# Mutational analysis of a minibinder against a bacterial NERD domain-containing protein

A tyrosine on a helix near the N terminus is the landmark of the binding site on this bacterial NERD domain-containing protein. Beside it lies a hydrophobic patch, flanked by a strand and the C-terminal tail. The starting binder, 75 residues long, covers this surface mainly with its second and third helices and the loop before them.

Target sequence: MESISGENGNLRGYIFELFVSSQICNFYGYGNVRINKEYKINGKHAEADVVLETNDDIYIVECKNVKTLPSMEVSLWMKTRVPIINSYYKSNNPDNKNIHHRLWVTGNIYPKDINRLDKFKCNNKKIDVDYLFGQSLDDFFYQKKQVFNLYRKVISPDYKKGQIPDFDL

Starting binder: DLEEQLEKIYRILKASPGGGFSALSKEDKQEIADLFVNNSDDELTAFFELIIYVIDDPDFDDDDFEAFVEKVRNR

A model of the two together, with the target as the first chain:
């Protein structure tokens, strides 16, 4: 029973990654989109959920489809994934594209973790980091109503225990 | 062609060993994501629906797939 719950959580994660990968160009322009891109630099490893590379910009998006983001996941993103990926591009960015780190969460982020994210952004002004969660992520997708309508169909809070979204609505 | 794209997705999912989500390689996940480019909301909804049904039901077979395609065709 526990493995079924974990498999449902992994499905919801992949579905959100697919949604983001399918829609990200609508917000940032045309480019090459990769899912689950691996980064290796100086013996360190990180994986990004969705990466969009346009002519001038690279958007590295961490996609979390959860009711509430665990504090450990915030730490992993801020202290491990962002620094490794940013280090990778210091050595592997021959076209000098602008690097943008994004954390997108369908659910909530704890207030303490919002404070941590805001301090991280403020203390690292040469790294373009930002985050969206809950209503602010909804508002971002709502800029294109068709995107938001698809988002609401695909990202169901009732996926638990094998419950499937109603795609006919 | 929507039905051709649906069949490509279905075959990638069914070729996965054991038919479960955890067996899907990163390359397979990317190949599926590439099929999502330049499609309408209705087409993408059908893609998501198929993926969820196949992954959620290990007994989903060719008869179920054909019924699904007929359902989409009649929307």
């Amino acid at each position: 029973m526990e493995s079924i719950s974990g498999e449902n959580g992994n499905l919801r994660g992949y579905i959100f990654e697919l949604f983001v990968s399918s829609q990200i160009c609508n917000f940032y322009g045309y480019g090459n989109v990769r899912i689950n891109k691996e980064y290796k630099i100086n013996g360190k490893h990180a994986e990004a959920d969705v990466v969009l590379e346009t002519n001038d910009d690279i958007y590295i998006v961490e996609c979390k489809n959860v009711k509430t983001l665990p504090s450990m996941e915030v730490s992993l993103w801020m202290k491990t994934r962002v620094p490794i990926i940013n280090s990778y591009y210091k050595s592997n960015n021959p076209d000098n594209k602008n690097i943008h780190h994004r954390l997108w969460v369908t659910g909530n982020i704890y207030p303490k973790d919002i404070n941590r994210l805001d301090k991280f952004k403020c203390n690292n002004k040469k790294i373009d980091v930002d985050y969206l969660f809950g209503q602010s992520l909804d508002d971002f997708f709502y800029q294109k109503k068709q995107v938001f309508n698809l988002y609401r169909k695909v990202i169901s809070p009732d996926y638990k225990k094998g419950q499937i979204p109603d795609f006919d609505l | 062609d929507l039905e051709e794209q649906l069949e490509k997705i279905y075959r990638i999912l069914k070729a996965s060993p054991g038919g479960g989500f955890s067996a899907l390689s990163k390359e397979d996940k990317q190949e599926i994501a590439d099929l999502f480019v330049n499609n309408s909301d209705d087409e993408l909804t059908a893609f998501f629906e198929l993926i969820i049904y196949v992954i959620d039901d290990p007994d989903f077979d060719d008869d179920d797939f054909e019924a699904f395609v007929e359902k989409v065709r009649n929307r």

All structures and outcomes described here come from computational prediction, and none has been checked by experiment. Each candidate is made from, and compared with, the best design so far, called the parent.

## 1. Glu49Asp

Glu49Asp, in helix 3 of the binder, is predicted to be deleterious. The glutamate rests on target Phe167, near the like charge of target Asp168, whereas the shorter aspartate forms a salt bridge with target Lys153. Binder Ile52 loses its packing on target Ile164 and Phe167, and binder Lys71 its salt bridge to Asp168. These losses along the tail may outweigh the new ion pair, and the starting design remains the parent.

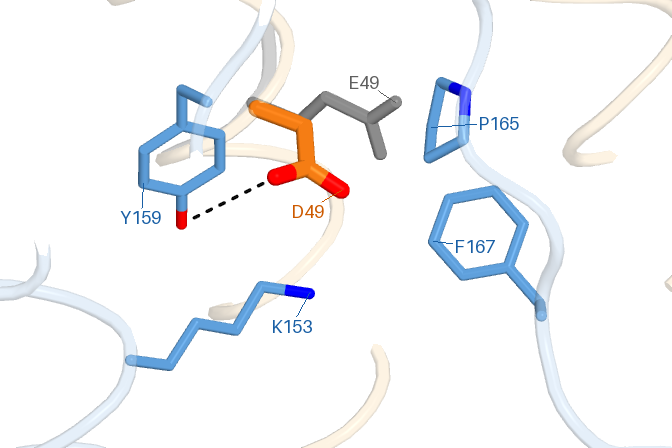
Glu49Asp with target Lys153, Tyr159, Pro165 and Phe167, showing the old side chain in gray, the new one in orange and target residues in blue. In every panel, a dashed line is a polar contact in that particular model; some don't hold up in repeat predictions, and the text doesn't count them.

## 2. Ser40Pro and Asp56Lys

Ser40Pro, in the loop before helix 3, and Asp56Lys, within that helix, together come out ahead in the prediction. Neither residue at position 40 has a steady target contact. Asp56 lies against target Ile164, while the longer lysine packs on target Leu11 and Phe167. Binder Val37 gains packing on target Ser21 and Val33, and binder Asp41 a hydrogen bond to target Gln23, although binder Thr45 and Ile52 each give up some packing.

Proline may stiffen the loop, and lysine may better suit a hydrophobic surface near an acidic tail, but their contributions cannot be separated. This candidate becomes the parent.

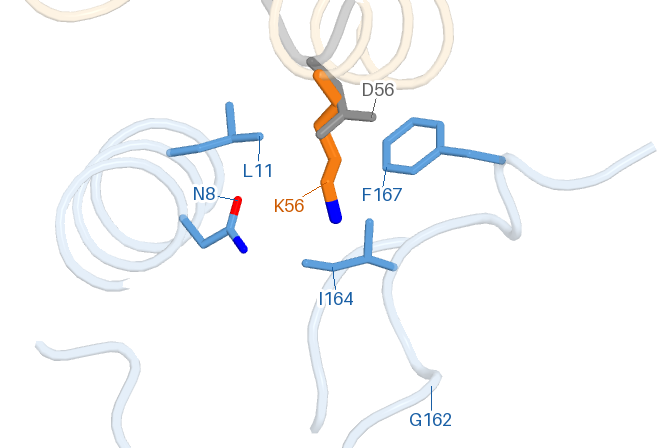
Asp56Lys with target Leu11, Ile164 and Phe167.

## 3. Asp34Gln and Glu49Phe

Combining Asp34Gln in helix 2 with Glu49Phe in helix 3 is predicted to be neutral. Asp34 only grazes target Val33, whereas glutamine hydrogen-bonds to its backbone. Glu49 has no steady contact in this parent, and phenylalanine there packs on target Pro165, Asp166 and Phe167. The added contacts bring no net gain, so neither mutation is kept.

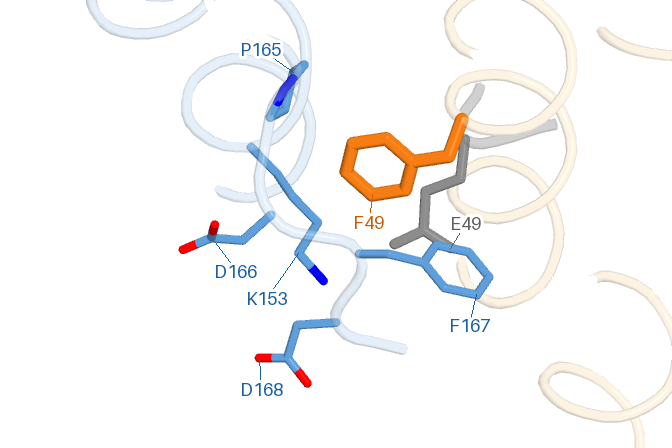
Glu49Phe with target Pro165, Asp166 and Phe167.

## 4. Val37Tyr and Tyr53Met

The candidate carrying Val37Tyr, in the loop after helix 2, and Tyr53Met, in helix 3, falls behind in the prediction. Valine packs on target Ser21 and Val33; tyrosine reaches target Cys25, Tyr30 and Val33 and hydrogen-bonds to the backbone of Gly31. At position 53, methionine loses the contact that tyrosine makes with target Phe167. The loss of this aromatic pairing is a plausible cost, though either mutation could be responsible. Both are discarded.

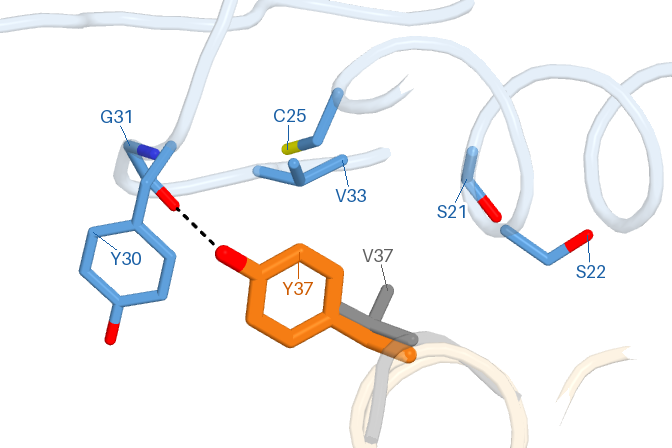
Val37Tyr with target Ser21, Cys25, Tyr30, Gly31 and Val33.

## 5. Asp42Gln and Ile52Ala

Asp42Gln and Ile52Ala, both in helix 3, are jointly predicted to be deleterious. Position 42 goes from no steady contact to a glancing one with target Leu169. Ile52 packs on target Ile15, Ile164, Pro165 and Phe167, bridging helix and tail, while alanine merely brushes Pro165. Binder Phe21, Val37 and Asp41 also lose contacts. The missing hydrophobic bulk is the likelier cause, but this pair cannot establish it. The parent stands.

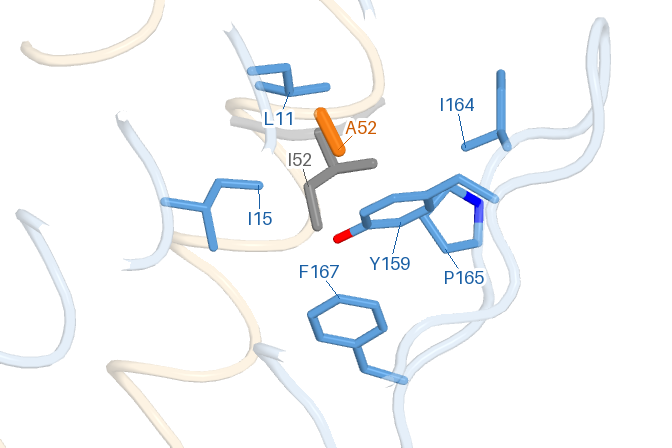
Ile52Ala with target Ile15, Ile164, Pro165 and Phe167.

## 6. Lys29Arg and Gln30Arg

The prediction places Lys29Arg with Gln30Arg, both in helix 2, about level with the parent. Like lysine, Arg29 packs on target Tyr14 and hydrogen-bonds to it through the binder backbone. Gln30 bonds to the backbone of target Val33 and Ile35 and packs on Arg34. Arginine instead bonds to the backbone of target Asn36 and packs on Ile35, bringing its positive charge close to Arg34. The exchange appears roughly even and is not carried forward.

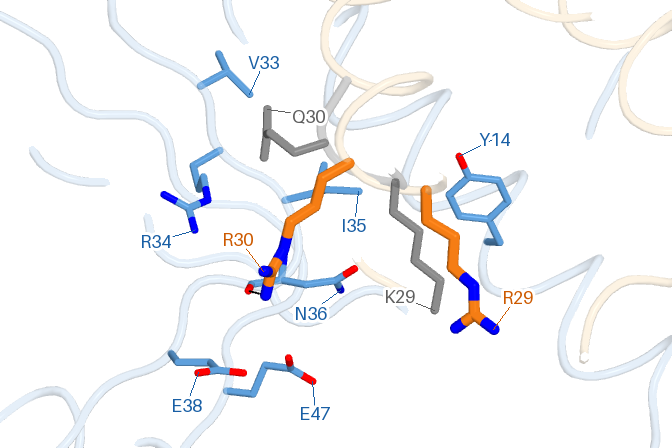
Lys29Arg and Gln30Arg with target Tyr14, Val33, Arg34, Ile35 and Asn36.

## 7. Phe21His and Phe48Leu

Phe21His, in the loop before helix 2, and Phe48Leu, in helix 3, come out far behind in the prediction. Histidine keeps the packing on target Asn10 and Tyr14, but a hydrogen bond to the Asn10 backbone replaces the one to target Glu7. Binder Lys29 also loses its bond to Tyr14.

Phe48 sits in a pocket formed by target Ile15, Leu18, Phe19, Leu150 and Val154, and leucine retains only Ile15. An underfilled pocket probably explains much of the decline, although the histidine may contribute. Neither mutation is retained.

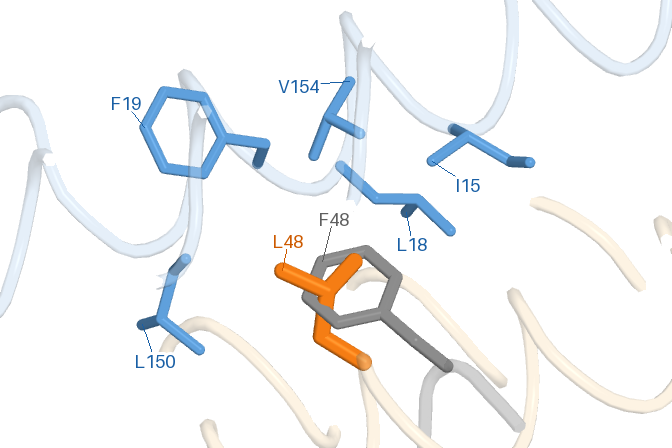
Phe48Leu with target Ile15, Leu18, Phe19, Leu150 and Val154.

## 8. Lys29Leu

On its own, Lys29Leu in helix 2 is predicted to be deleterious. Leucine still packs on target Tyr14, but the backbone hydrogen bond to that residue disappears. Binder Phe21 also loses its bond to target Glu7 and its packing on Asn10. A long, flexible, basic side chain may fit here better than a branched hydrophobic one, and lysine stays.

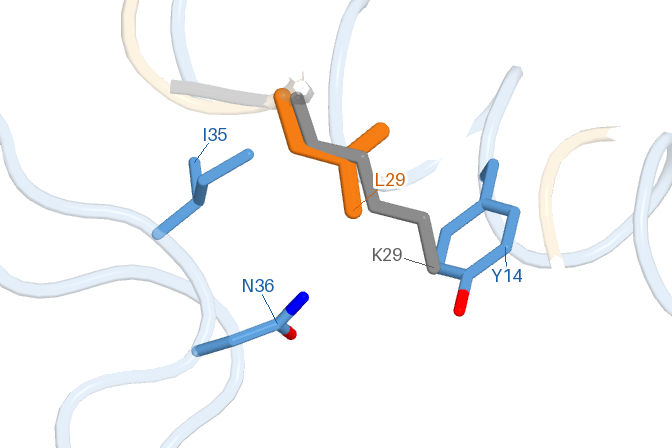
Lys29Leu with target Tyr14, Ile35 and Asn36.

## 9. Ile52Ala

Ile52Ala alone, in helix 3, trails the parent in the prediction. Alanine keeps a contact with target Phe167 but gives up Ile15, Ile164 and Pro165. This mutation is therefore sufficient to account for the decline of candidate 5, presumably because a methyl group cannot span the gap between the target's helix and tail. Isoleucine is retained.

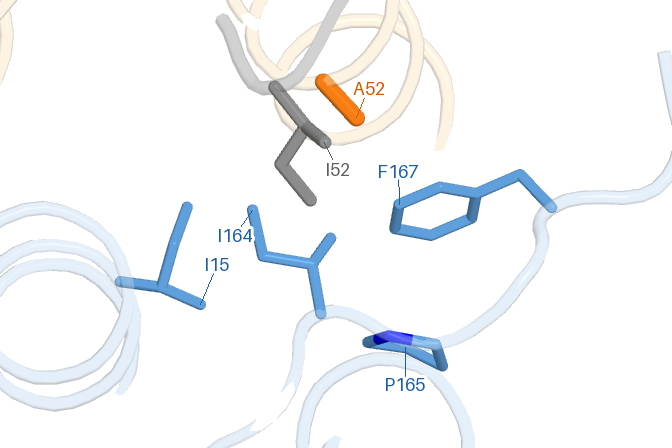
Ile52Ala with target Ile15, Ile164, Pro165 and Phe167.

## 10. Gly20Ala and Phe48Ser

Gly20Ala, in the loop before helix 2, paired with Phe48Ser in helix 3 is predicted to be strongly deleterious. Position 20 only skims target Glu7 with either residue. Serine gives up the phenylalanine's pocket packing, leaving faint contacts with target Ile15 and Val154. Binder Ile51 picks up Ile15, while binder Ile52 loses both Ile15 and target Phe167. A small polar residue in a hydrophobic pocket is the probable liability, and the pair is dropped.

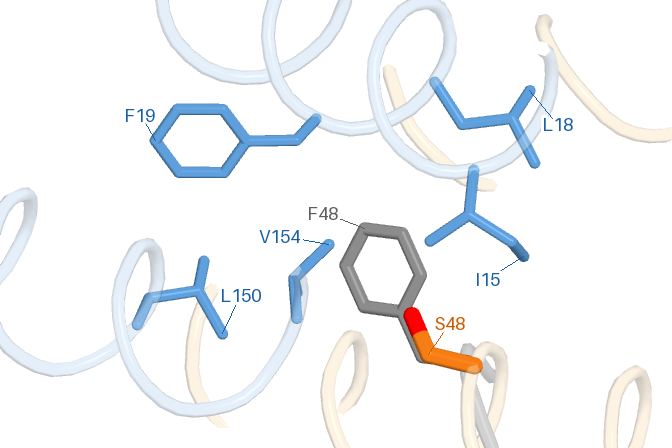
Phe48Ser with target Ile15, Leu18, Phe19, Leu150 and Val154.

## 11. Val37Asn and Phe48Val

With Val37Asn in the loop after helix 2 and Phe48Val in helix 3, the candidate lands far behind in the prediction. Asparagine trades the valine's packing for marginal contacts with target Ser21, Ser22 and Val33. Val48 touches target Ile15 and Phe167 but misses the rest of the pocket, and binder Ile52 loses Ile15. Both mutations reduce packing, so the cost may be shared. The parent is unchanged.

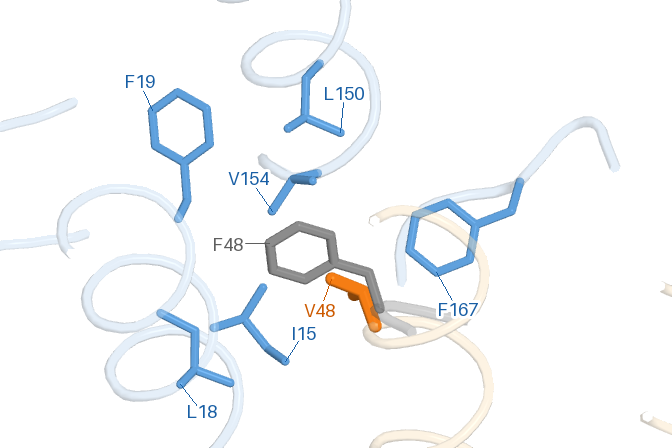
Phe48Val with target Ile15, Leu18, Phe19, Leu150, Val154 and Phe167.

## 12. Phe48Asp

The single mutation Phe48Asp, in helix 3, is predicted to be strongly deleterious. Of the pocket residues that phenylalanine engages, aspartate reaches only target Ile15. With no accompanying mutation, the effect belongs to position 48, and likely reflects both lost packing and a charge placed among nonpolar side chains. Phenylalanine stays.

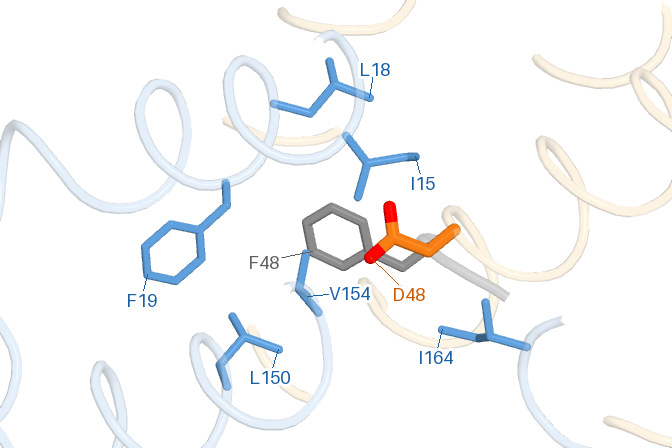
Phe48Asp with target Ile15, Leu18, Phe19, Leu150 and Val154.

## 13. Lys29Arg and Phe36Ile

Lys29Arg with Phe36Ile, both in helix 2, comes out behind in the prediction. Arg29 preserves the interactions with target Tyr14, and Ile36 packs on target Leu18 and Ser22 as phenylalanine does. Binder Asp41 gains a hydrogen bond to target Asn26 and binder Thr45 packs on target Phe167, but binder Ile52 loses target Ile164 and binder Glu49 approaches the like charge of target Asp168.

The contacts offer no clear explanation. Because Arg29 is tolerated in candidate 6, Phe36Ile is the likelier cause, though it is not isolated. Neither is kept.

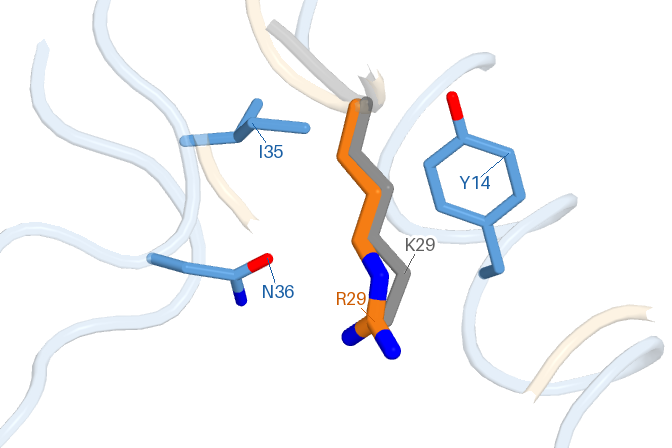
Lys29Arg with target Tyr14, Ile35 and Asn36.

## 14. Glu49Val

Glu49Val, in helix 3, is predicted to be neutral. Where glutamate has no steady partner, valine packs on target Phe167 and Leu169. Binder Tyr53 and Arg75 also gain packing on target Ile164 and Leu169, respectively. As in candidate 3, a hydrophobic residue here seems tolerated without being rewarded, and the parent is retained.

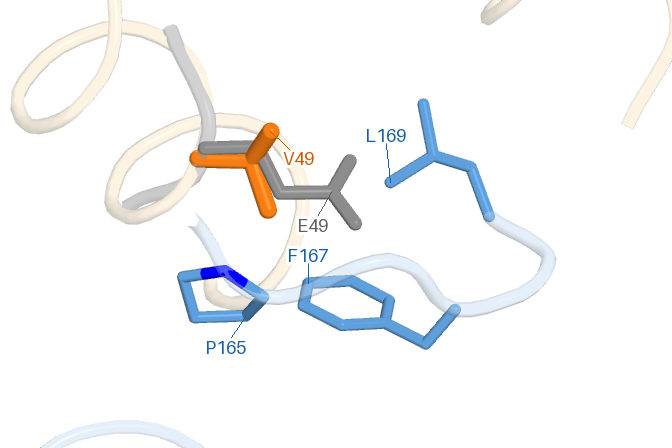
Glu49Val with target Pro165, Phe167 and Leu169.

## 15. Phe21Ala

Phe21Ala, in the loop before helix 2, is predicted to be beneficial. Alanine keeps both the backbone hydrogen bond to target Glu7 and the packing on target Asn10 and Tyr14, so the ring is not needed for these contacts. Binder Leu24, Lys26 and Gln30 gain packing on target Tyr14, Asn36 and Ile35, respectively. Binder Lys29 loses its hydrogen bond to Tyr14, and binder Ala33 and Val37 lose some packing.

Removing the ring may let the loop settle more closely around Tyr14. The result also suggests that the lost Lys29 bond does not by itself explain candidate 8. This candidate becomes the parent.

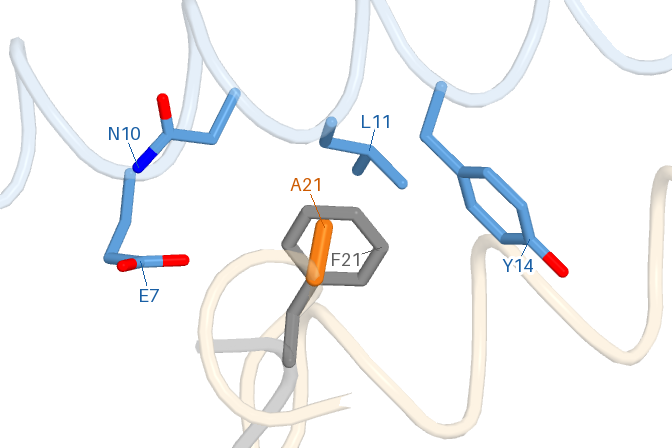
Phe21Ala with target Glu7, Asn10, Leu11 and Tyr14.

## 16. Gly20Asn and Phe48Trp

The prediction puts Gly20Asn, in the loop before helix 2, with Phe48Trp in helix 3 far behind the parent. Asparagine loses the glycine's slight contact with target Glu7. Tryptophan packs on target Leu18, Phe19, Leu150 and Val154 but not Ile15, and the binder shifts on the target. Binder Leu44 comes off Leu150, binder Ile51 and Ile55 come off target Tyr14, and binder Glu49 nears target Asp168. The indole may be too large for the pocket, although replacing the flexible glycine could also matter. Both mutations are discarded.

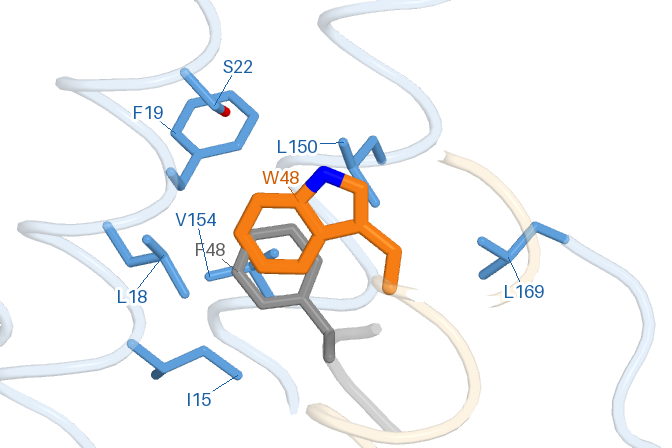
Phe48Trp with target Ile15, Leu18, Phe19, Leu150 and Val154.

## 17. Ile55Met

Ile55Met, in helix 3, makes essentially no difference in the prediction. Both side chains pack on target Leu11 and Tyr14, and binder Thr45 gains a contact with target Lys153. This surface appears to accept either hydrophobic shape, and isoleucine is kept.

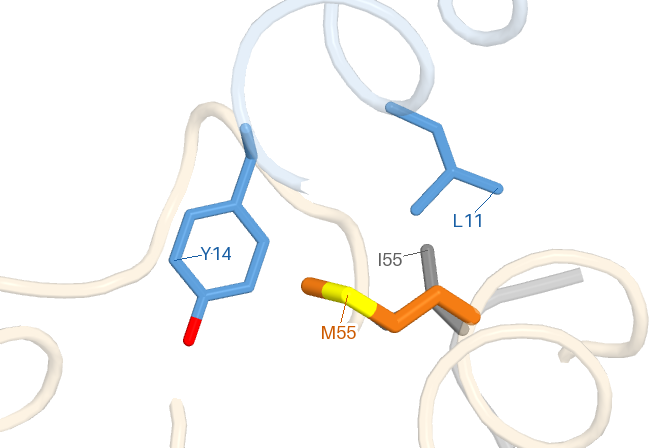
Ile55Met with target Leu11 and Tyr14.

## Final design

The best design overall is candidate 15, which carries Phe21Ala, Ser40Pro and Asp56Lys. It comes out far ahead of the starting binder in the prediction, and its interface is modelled with confidence.

Final binder: DLEEQLEKIYRILKASPGGGASALSKEDKQEIADLFVNNPDDELTAFFELIIYVIKDPDFDDDDFEAFVEKVRNR

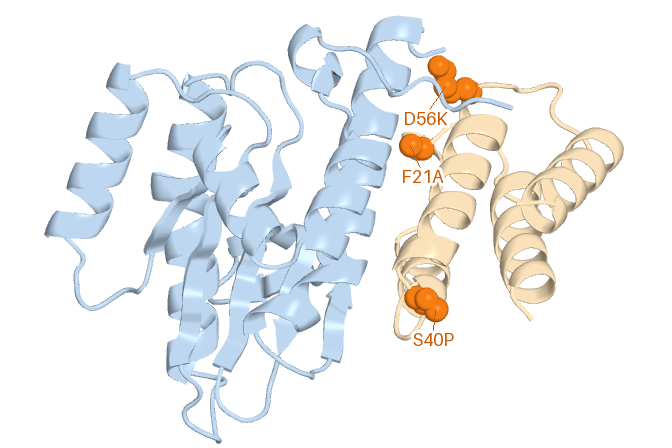
The final complex, with the target in pale blue, the binder in pale orange and the side chains that differ from the start as orange spheres.

## What the target wants from a binder

Above all, the predictions favor phenylalanine at binder position 48, filling the pocket of target Ile15, Leu18, Phe19, Leu150 and Val154. Every candidate with a smaller, polar, charged or larger residue there falls far behind, although only aspartate is tested alone. Beside it, position 52 needs hydrophobic bulk, such as isoleucine, against target Ile15 and Phe167.

Around target Tyr14, the predictions favor alanine over phenylalanine at binder position 21, lysine or probably arginine over leucine at 29, and isoleucine or methionine at 55. Pro40 and Lys56 are favored as a pair. On weaker evidence from paired mutations, binder Phe36, Val37 and Tyr53 are best left in place. Binder Gln30 hydrogen-bonds to the target strand, and binder Lys26, which is never varied, forms salt bridges with target Glu38 and Glu47.

The mutations to avoid are those that underfill or overfill the pocket, truncate Ile52, or shorten Glu49 to aspartate. Extra contacts at the rim, such as hydrophobic packing from position 49 onto the target's tail, bring no predicted gain.